Mutating a nanobody against a Burkholderiaceae DUF1566 protein

The target was a DUF1566 domain-containing protein from Burkholderiaceae. Its site combined strands bearing aromatic side chains with loops bearing acidic residues and leucines. Every structure and binding outcome here was computed, and none was measured.

Target sequence: MQQIQIPPLAEGEVYLHGRVSKTGDVEHTVLVAVNDERLPRELQREWAKSVGGVLFNRFDALVIYNEHRALVKPEWYWTDDDVEWDSGYAWCQGFGTGGQTCGGKDLELRAVAVRRLSI

Starting nanobody: QVQLVESGGGLVQPGGSLRLSCAASGFTFSRSQMNWVRQPPGKGLEWVSDINSTGSTTTYADSVEGRFTIIRDNDKKMVYLQMTSLKTEDTAVYYCARGLTSYYGGSRDYYLQYEGQGTQVTVSS

Here is the predicted structure of the unmutated complex.
């Protein structure tokens, strides 16, 4: 029987999920911070790095929407997912209804930083 | 700095027509969804219409569908609202806004940034 071990968390961190990656490794994702300041997408990436993480992706955002909604506001958040056909767009998560859509990267939205651990 | 400047409002009789304009600057207009919202007297903001960044997809509130047309010109960085068959219920201050709109789970969800003073439309006999 195989068990997934939750890694040790620092104060204020919240465990989100463990996923089997494309290479077969188990990757754990932990929420490290929320930025309520609205910024363009690339500035949110810089903020996420400054707090020891990266922006969350669309899968992380859906886990938060379904299991951790108290950690966010019912507003729009930048993700780390680029739009493949136009690098000026990125995916956004709305926590009002749970919808996802693309936005031009200079739009000013909130953000969530996560960190990922392979154990 | 983001700027949105609305114009073209005025006094018009019921059944009349009017075209609103919105001049945009300070952001990448060609990658932005644009919206019209309005504030009727004594009421909150009401979403009217949106248009995607290329102009290929437009949506409208039920109350204006068939009467209003949203148009954009990416070369001039302009958004327009062509209004026809105007009703007294269309009386409001009209604002243009950039942002996001999604329709999910039977609900429309918005993020709208508007910076302008709006333009007054008054429909009365």
């Amino acid at each position: 029987m195989q068990q997934i071990q939750i890694p040790p968390l620092a104060e204020g961190e919240v465990y989100l999920h463990g996923r089997v990656s494309k290479t077969g490794d188990v990757e754990h994702t932990v929420l490290v911070a929320v930025n309520d300041e609205r910024l363009p997408r690339e500035l949110q990436r810089e903020w996420a790095k400054s707090v020891g993480g990266v922006l969350f992706n669309r899968f992380d955002a859906l886990v938060i929407y379904n299991e951790h909604r108290a950690l966010v506001k019912p507003e729009w958040y930048w993700t780390d997912d680029d739009v493949e056909w136009d690098s000026g767009y990125a995916w956004c998560q709305g926590f009002g209804t749970g919808g996802q859509t693309c936005g031009g990267k200079d739009l000013e939205l909130r953000a969530v930083a996560v960190r990922r651990l392979s154990i | 700095q983001v700027q949105l400047v609305e114009s073209g409002g005025g006094l018009v009789q019921p059944g009349g027509s009017l075209r609103l304009s919105c001049a945009a600057s300070g952001f990448t207009f060609s990658r932005s969804q644009m919206n019209w919202v309005r504030q009727p007297p004594g009421k909150g903001l009401e979403w009217v219409s949106d248009i995607n960044s290329t102009g290929s997809t437009t949506t409208y509130a039920d109350s204006v569908e068939g009467r209003f047309t949203i148009i954009r010109d990416n070369d001039k960085k302009m958004v327009y609202l062509q209004m026809t068959s105007l009703k007294t219920e269309d009386t409001a201050v009209y604002y243009c806004a950039r942002g996001l709109t999604s329709y999910y789970g039977g609900s429309r969800d918005y993020y709208l940034q508007y910076e302008g003073q709006g333009t007054q439309v008054t429909v009365s006999s």

Residues were numbered sequentially along each chain, not by an antibody scheme. At the start, binder Leu100 and Tyr111 lay against target Trp76, Leu107 and Leu109, while binder Arg31 and Arg98 formed salt bridges with target Asp86 and Asp106, respectively.

The first variant, S30L/S32R, replaced binder serines that grazed target Tyr89 and Asp106, respectively. The model judged it far less likely to bind than the starting design, which was kept. No reliable pose emerged, possibly because the larger side chains lacked room.

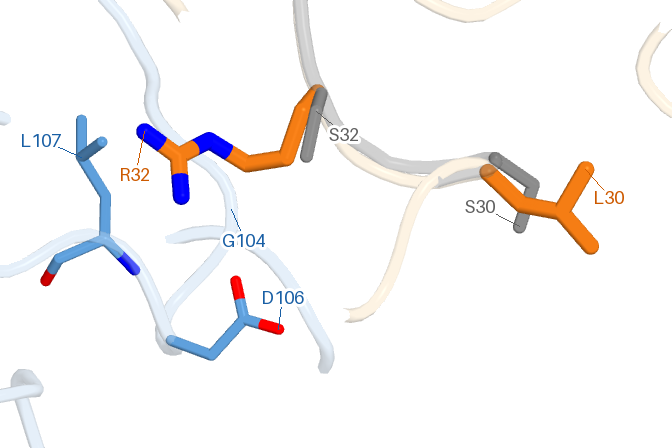
S30L/S32R laid onto the earlier pose near target Gly104, Asp106 and Leu107, with old side chains gray, new ones orange and target residues blue. In every panel, a dashed line is a polar contact in that particular model; the text goes by what most predictions agree on, which may be fewer bonds.

In R31Y/S102F, the mutations fell on binder Arg31, which paired with target Asp86 and lay against Gly88 and Tyr89, and binder Ser102, which touched target Trp76. This variant was predicted to be more likely to bind and became the best design so far. Tyr31 kept the same neighbors, trading the salt bridge for a hydrogen bond. Phe102 reached target Gly99 and Gln100 as well as Trp76, and binder Gln113 gained a hydrogen bond to target Glu108. The new rings plausibly suited the target's aromatic surface, though their contributions could not be separated.

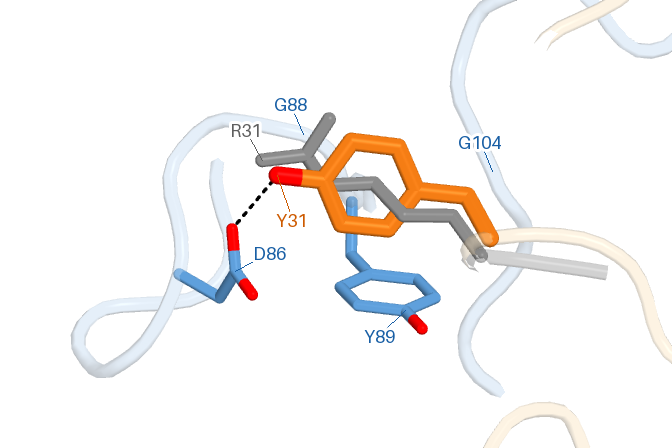
R31Y beside target Asp86, Gly88 and Tyr89.

Next came L100I/S107L. Binder Leu100 sat against target Trp76, Cys92, Leu107 and Leu109, while binder Ser107 had no lasting contact. The predicted likelihood of binding stayed about the same, and the pair was not adopted. Ile100 met the same residues, as might be expected of a similar hydrophobic side chain, and binder Leu107 found no steady partner. The hydrogen bond from binder Gln113 to target Glu108 was lost.

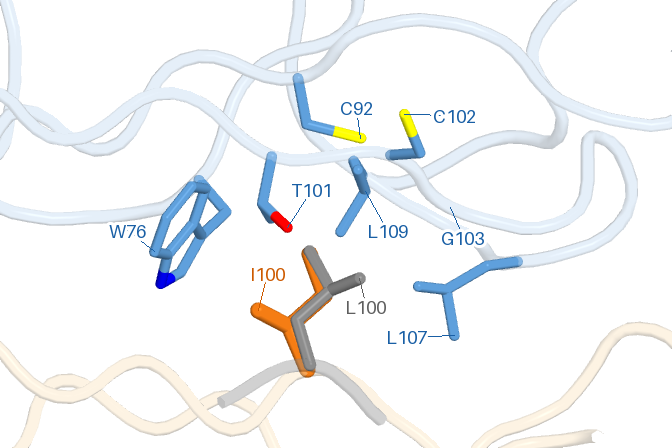
L100I among target Trp76, Cys92, Leu107 and Leu109.

T28L/Y111N altered binder Thr28, which hydrogen-bonded to target Asp106 through backbone and side chain, and binder Tyr111, which contacted target Arg38, Trp76, Leu107 and Leu109 and bonded to the Glu108 backbone. By the model, binding became far less likely. There was no dependable pose to inspect, but losing either the threonine hydroxyl or the broad tyrosine ring could have been costly.

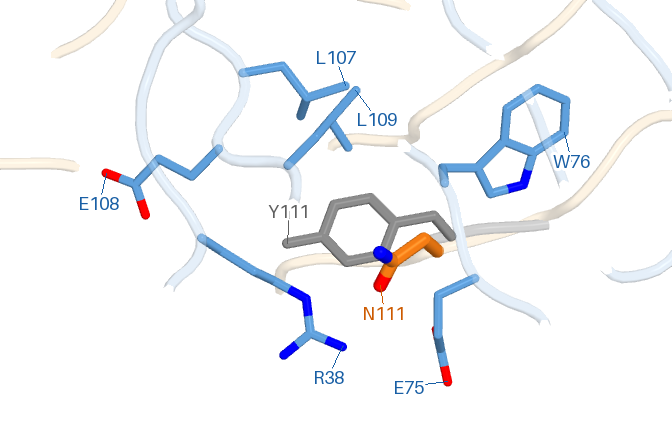
Y111N laid onto the earlier pose near target Arg38, Trp76, Leu107 and Leu109.

Y31F/Y110P removed the hydroxyl of binder Tyr31, the hydrogen-bond partner of target Asp86, and replaced binder Tyr110, which only brushed target Trp76. The variant came out far less likely to bind and could not be placed with confidence. The missing hydroxyl may have mattered, or proline may have distorted the loop between binder Asp109 and Tyr111, both contact residues.

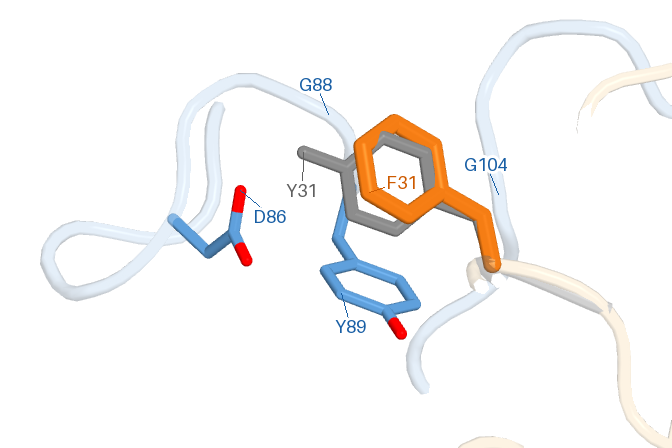
Y31F laid onto the earlier pose near target Asp86, Gly88 and Tyr89.

The next pair was S53G/G99N. Binder Ser53 hydrogen-bonded to target Tyr89, and binder Gly99 lightly touched target Leu107. The modelled chance of binding fell sharply, and the pose was uncertain. Glycine had no hydroxyl to offer Tyr89, and asparagine may have crowded a spot that had held no side chain.

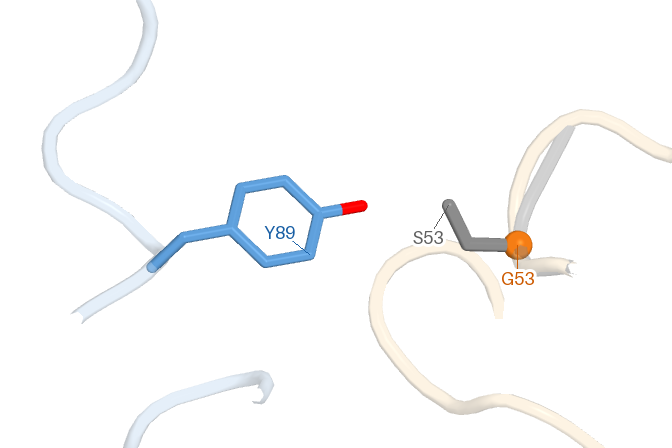
S53G laid onto the earlier pose beside target Tyr89.

T28V/Y31E changed binder Thr28 and Tyr31, hydrogen-bond partners of target Asp106 and Asp86, respectively. The model rated it far less likely to bind and gave no trustworthy pose. Valine kept threonine's shape without its hydroxyl, while glutamate would have put a negative charge beside Asp86. Either could have suited these acidic loops poorly.

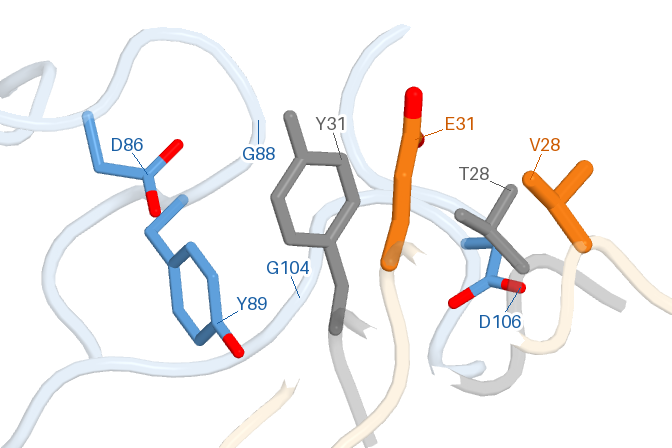
T28V/Y31E with target Asp86, Tyr89 and Asp106.

L100I/L112F combined a mutation at binder Leu100, seated against target Trp76, Cys92, Leu107 and Leu109, with one at binder Leu112, which had no consistent target contact. Binding was far more likely by the model, and this became the best design so far, with R31Y/S102F retained. Ile100 kept those contacts except Cys92, and Phe112 made no steady contact. Elsewhere, binder Phe27 gained contact with target Asp106, binder Arg98 bonded to that residue's backbone, and binder Phe102 reached target Thr101. Since L100I had brought no gain alongside S107L, Phe112 may have helped by shaping the binding loop, but it was never tested alone and the mutated residues' own contacts did not explain the gain.

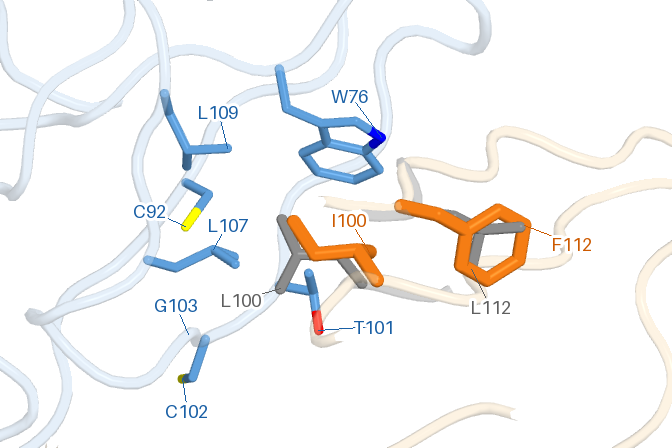
L100I/L112F with target Trp76, Cys92, Leu107 and Leu109.

In F27H/G99L, the outgoing binder residues were Phe27, resting against target Asp106, and Gly99, just reaching target Leu107. This variant was computed to be far less likely to bind and had no convincing pose. Both variants that put a side chain at binder position 99 fared badly, suggesting a need for glycine, although each carried another mutation.

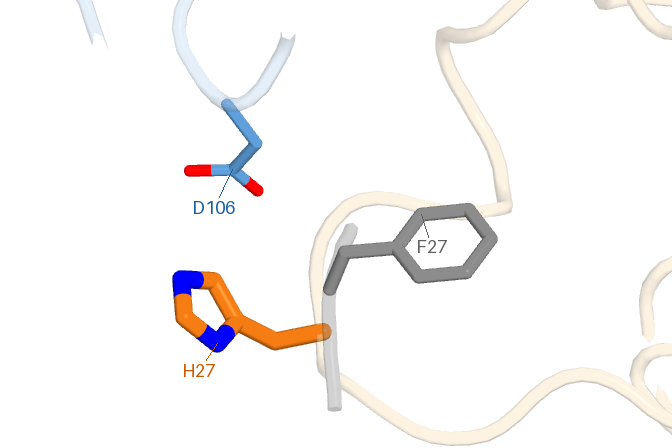
F27H laid onto the earlier pose beside target Asp106.

R108P/Q113G replaced binder Arg108, which skimmed target Thr97, and binder Gln113, which hydrogen-bonded to both the backbone and side chain of target Glu108. The predicted likelihood of binding dropped steeply, leaving no reliable pose. Glycine removed an amide suited to those bonds, and proline may have strained the loop.

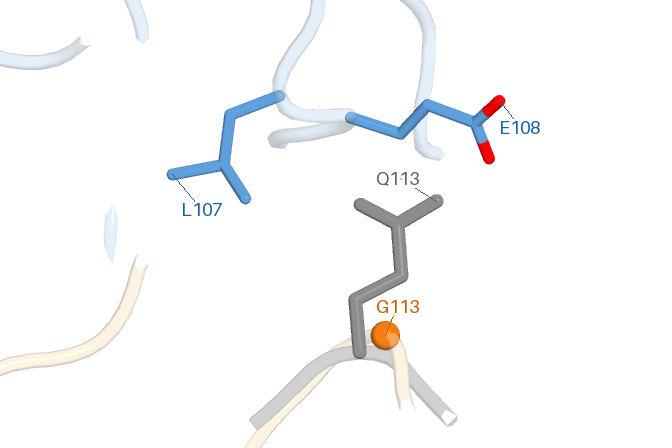
Q113G laid onto the earlier pose near target Leu107 and Glu108.

F102L/S107N followed. Binder Phe102 spanned target Trp76, Thr97, Gly99 and Thr101, and binder Ser107 had marginal contact with target Thr97. The model found the variant far less likely to bind. The pose shifted, with Leu102 touching only Trp76 and Asn107 lacking a steady partner. Leucine probably could not cover the surface that the flat ring had, though S107N may have contributed.

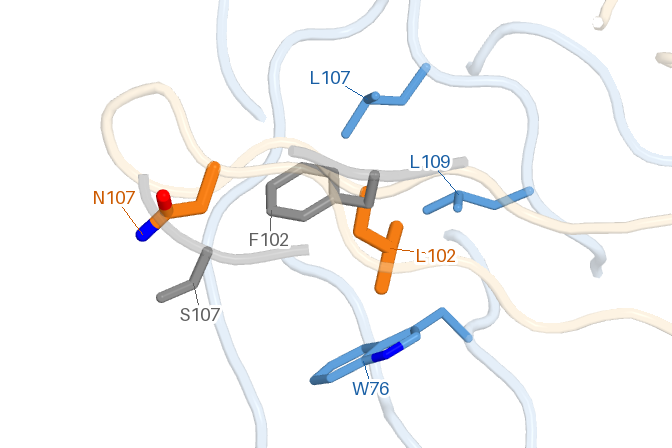
F102L/S107N, with the old binder laid onto the new pose, near target Trp76, Leu107 and Leu109.

Y31R/I100P changed binder Tyr31, against target Asp86, Gly88 and Tyr89, and binder Ile100, against target Trp76, Leu107 and Leu109. Binding was predicted to be far less likely, and no clear pose formed. Arg31 had been accommodated in the starting design, so suspicion fell more on proline, which restricts the backbone and offers less hydrophobic reach.

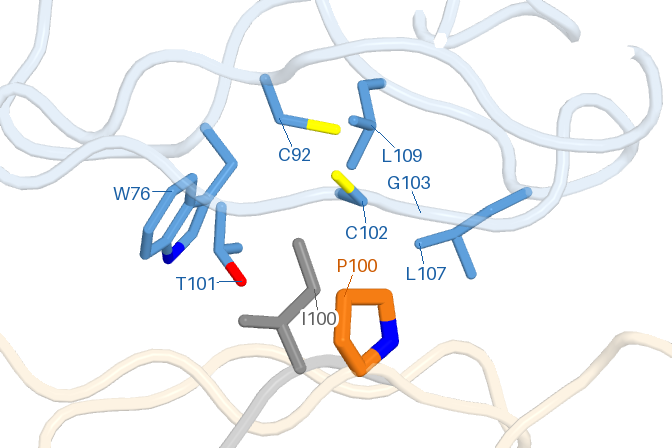
I100P laid onto the earlier pose near target Trp76, Leu107 and Leu109.

Y31A/F102L exchanged the binder rings at position 31, beside target Asp86 and Tyr89, and position 102, on target Trp76, for aliphatic side chains. The result was far less likely to bind, by the model, and its placement was uncertain. Reduced packing at either spot was a plausible cause, consistent with the earlier variant containing F102L.

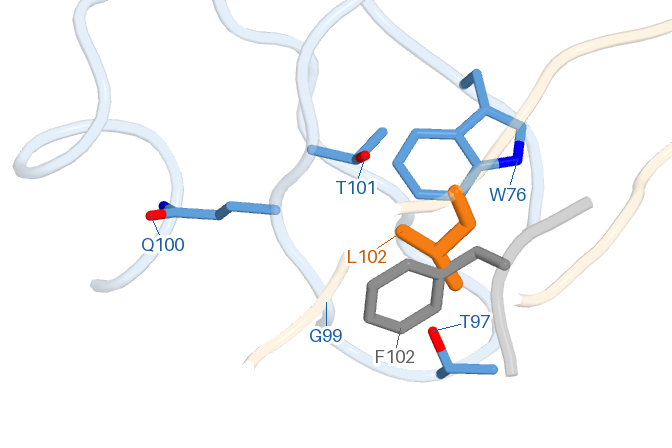
F102L with target Trp76, Thr97, Gly99 and Thr101.

In Y31N/R108M, the mutations replaced binder Tyr31, in contact with target Asp86, Gly88 and Tyr89, and binder Arg108, at the fringe of target Thr97. The computed chance of binding was far lower. In a shifted pose, Asn31 touched only Gly88 and Met108 held no steady contact. Binder Asp109 also lost its backbone hydrogen bond to target Trp76 and its contacts with target Gly96. Asparagine seemed too short to stand in for tyrosine, but R108M could also have unsettled its neighbor Asp109.

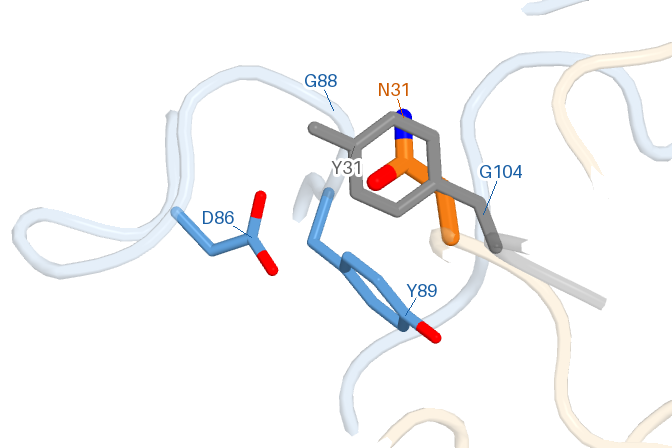
Y31N with target Asp86, Gly88 and Tyr89.

R108N/D109E altered binder Arg108, with its slight contact to target Thr97, and binder Asp109, which nestled against and hydrogen-bonded to target Trp76, Gly96 and Thr97. The model made this variant far less likely to bind, with no dependable pose. Glutamate kept the charge, but its extra length may have disrupted the closely fitted bonds. Loss of Arg108 was another candidate, since every variant replacing it fared badly.

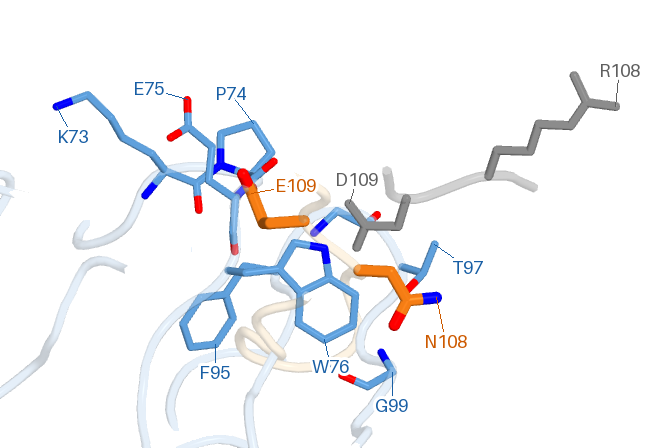
R108N/D109E laid onto the earlier pose near target Trp76, Gly96 and Thr97.

The best design overall carried R31Y/L100I/S102F/L112F. It was predicted to be far more likely to bind than the start, with moderate confidence in the modelled interface.

Final nanobody: QVQLVESGGGLVQPGGSLRLSCAASGFTFSYSQMNWVRQPPGKGLEWVSDINSTGSTTTYADSVEGRFTIIRDNDKKMVYLQMTSLKTEDTAVYYCARGITFYYGGSRDYYFQYEGQGTQVTVSS

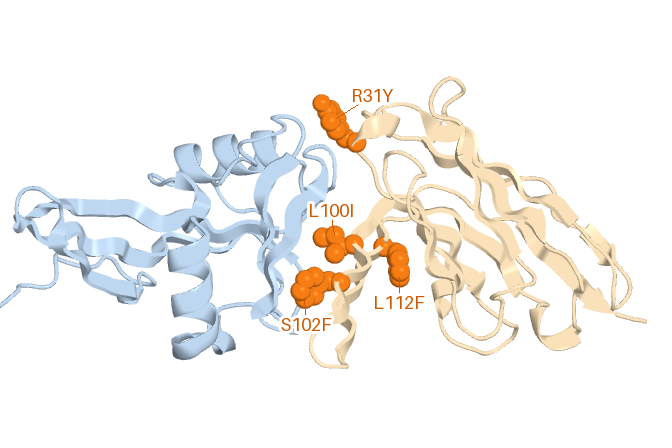
The final complex, with the target pale blue, the binder pale orange and the R31Y/L100I/S102F/L112F side chains as orange spheres.

Taken together, the predictions favored a binder that covered the target's Trp76, Leu107 and Leu109 patch with hydrophobic side chains: isoleucine or leucine at position 100, phenylalanine at 102 and tyrosine at 111, perhaps supported indirectly by phenylalanine at 112. Around that patch they favored hydrogen-bond donors facing acids, with binder Tyr31 at target Asp86, binder Thr28 and Arg98 at target Asp106, and binder Gln113 at target Glu108. Binder Ser53 supplied a hydroxyl to target Tyr89, and the short binder Asp109 fitted against target Trp76, Gly96 and Thr97.

The predictions disfavored variants with prolines in the binder's long binding loop, a side chain at position 99, bulk at 30 and 32, a small or acidic residue at 31, loss of the rings at 102 or 111, or changes to the polar contacts at 28, 53, 109 and 113. Because mutations always came in pairs, each single-position preference remained an inference.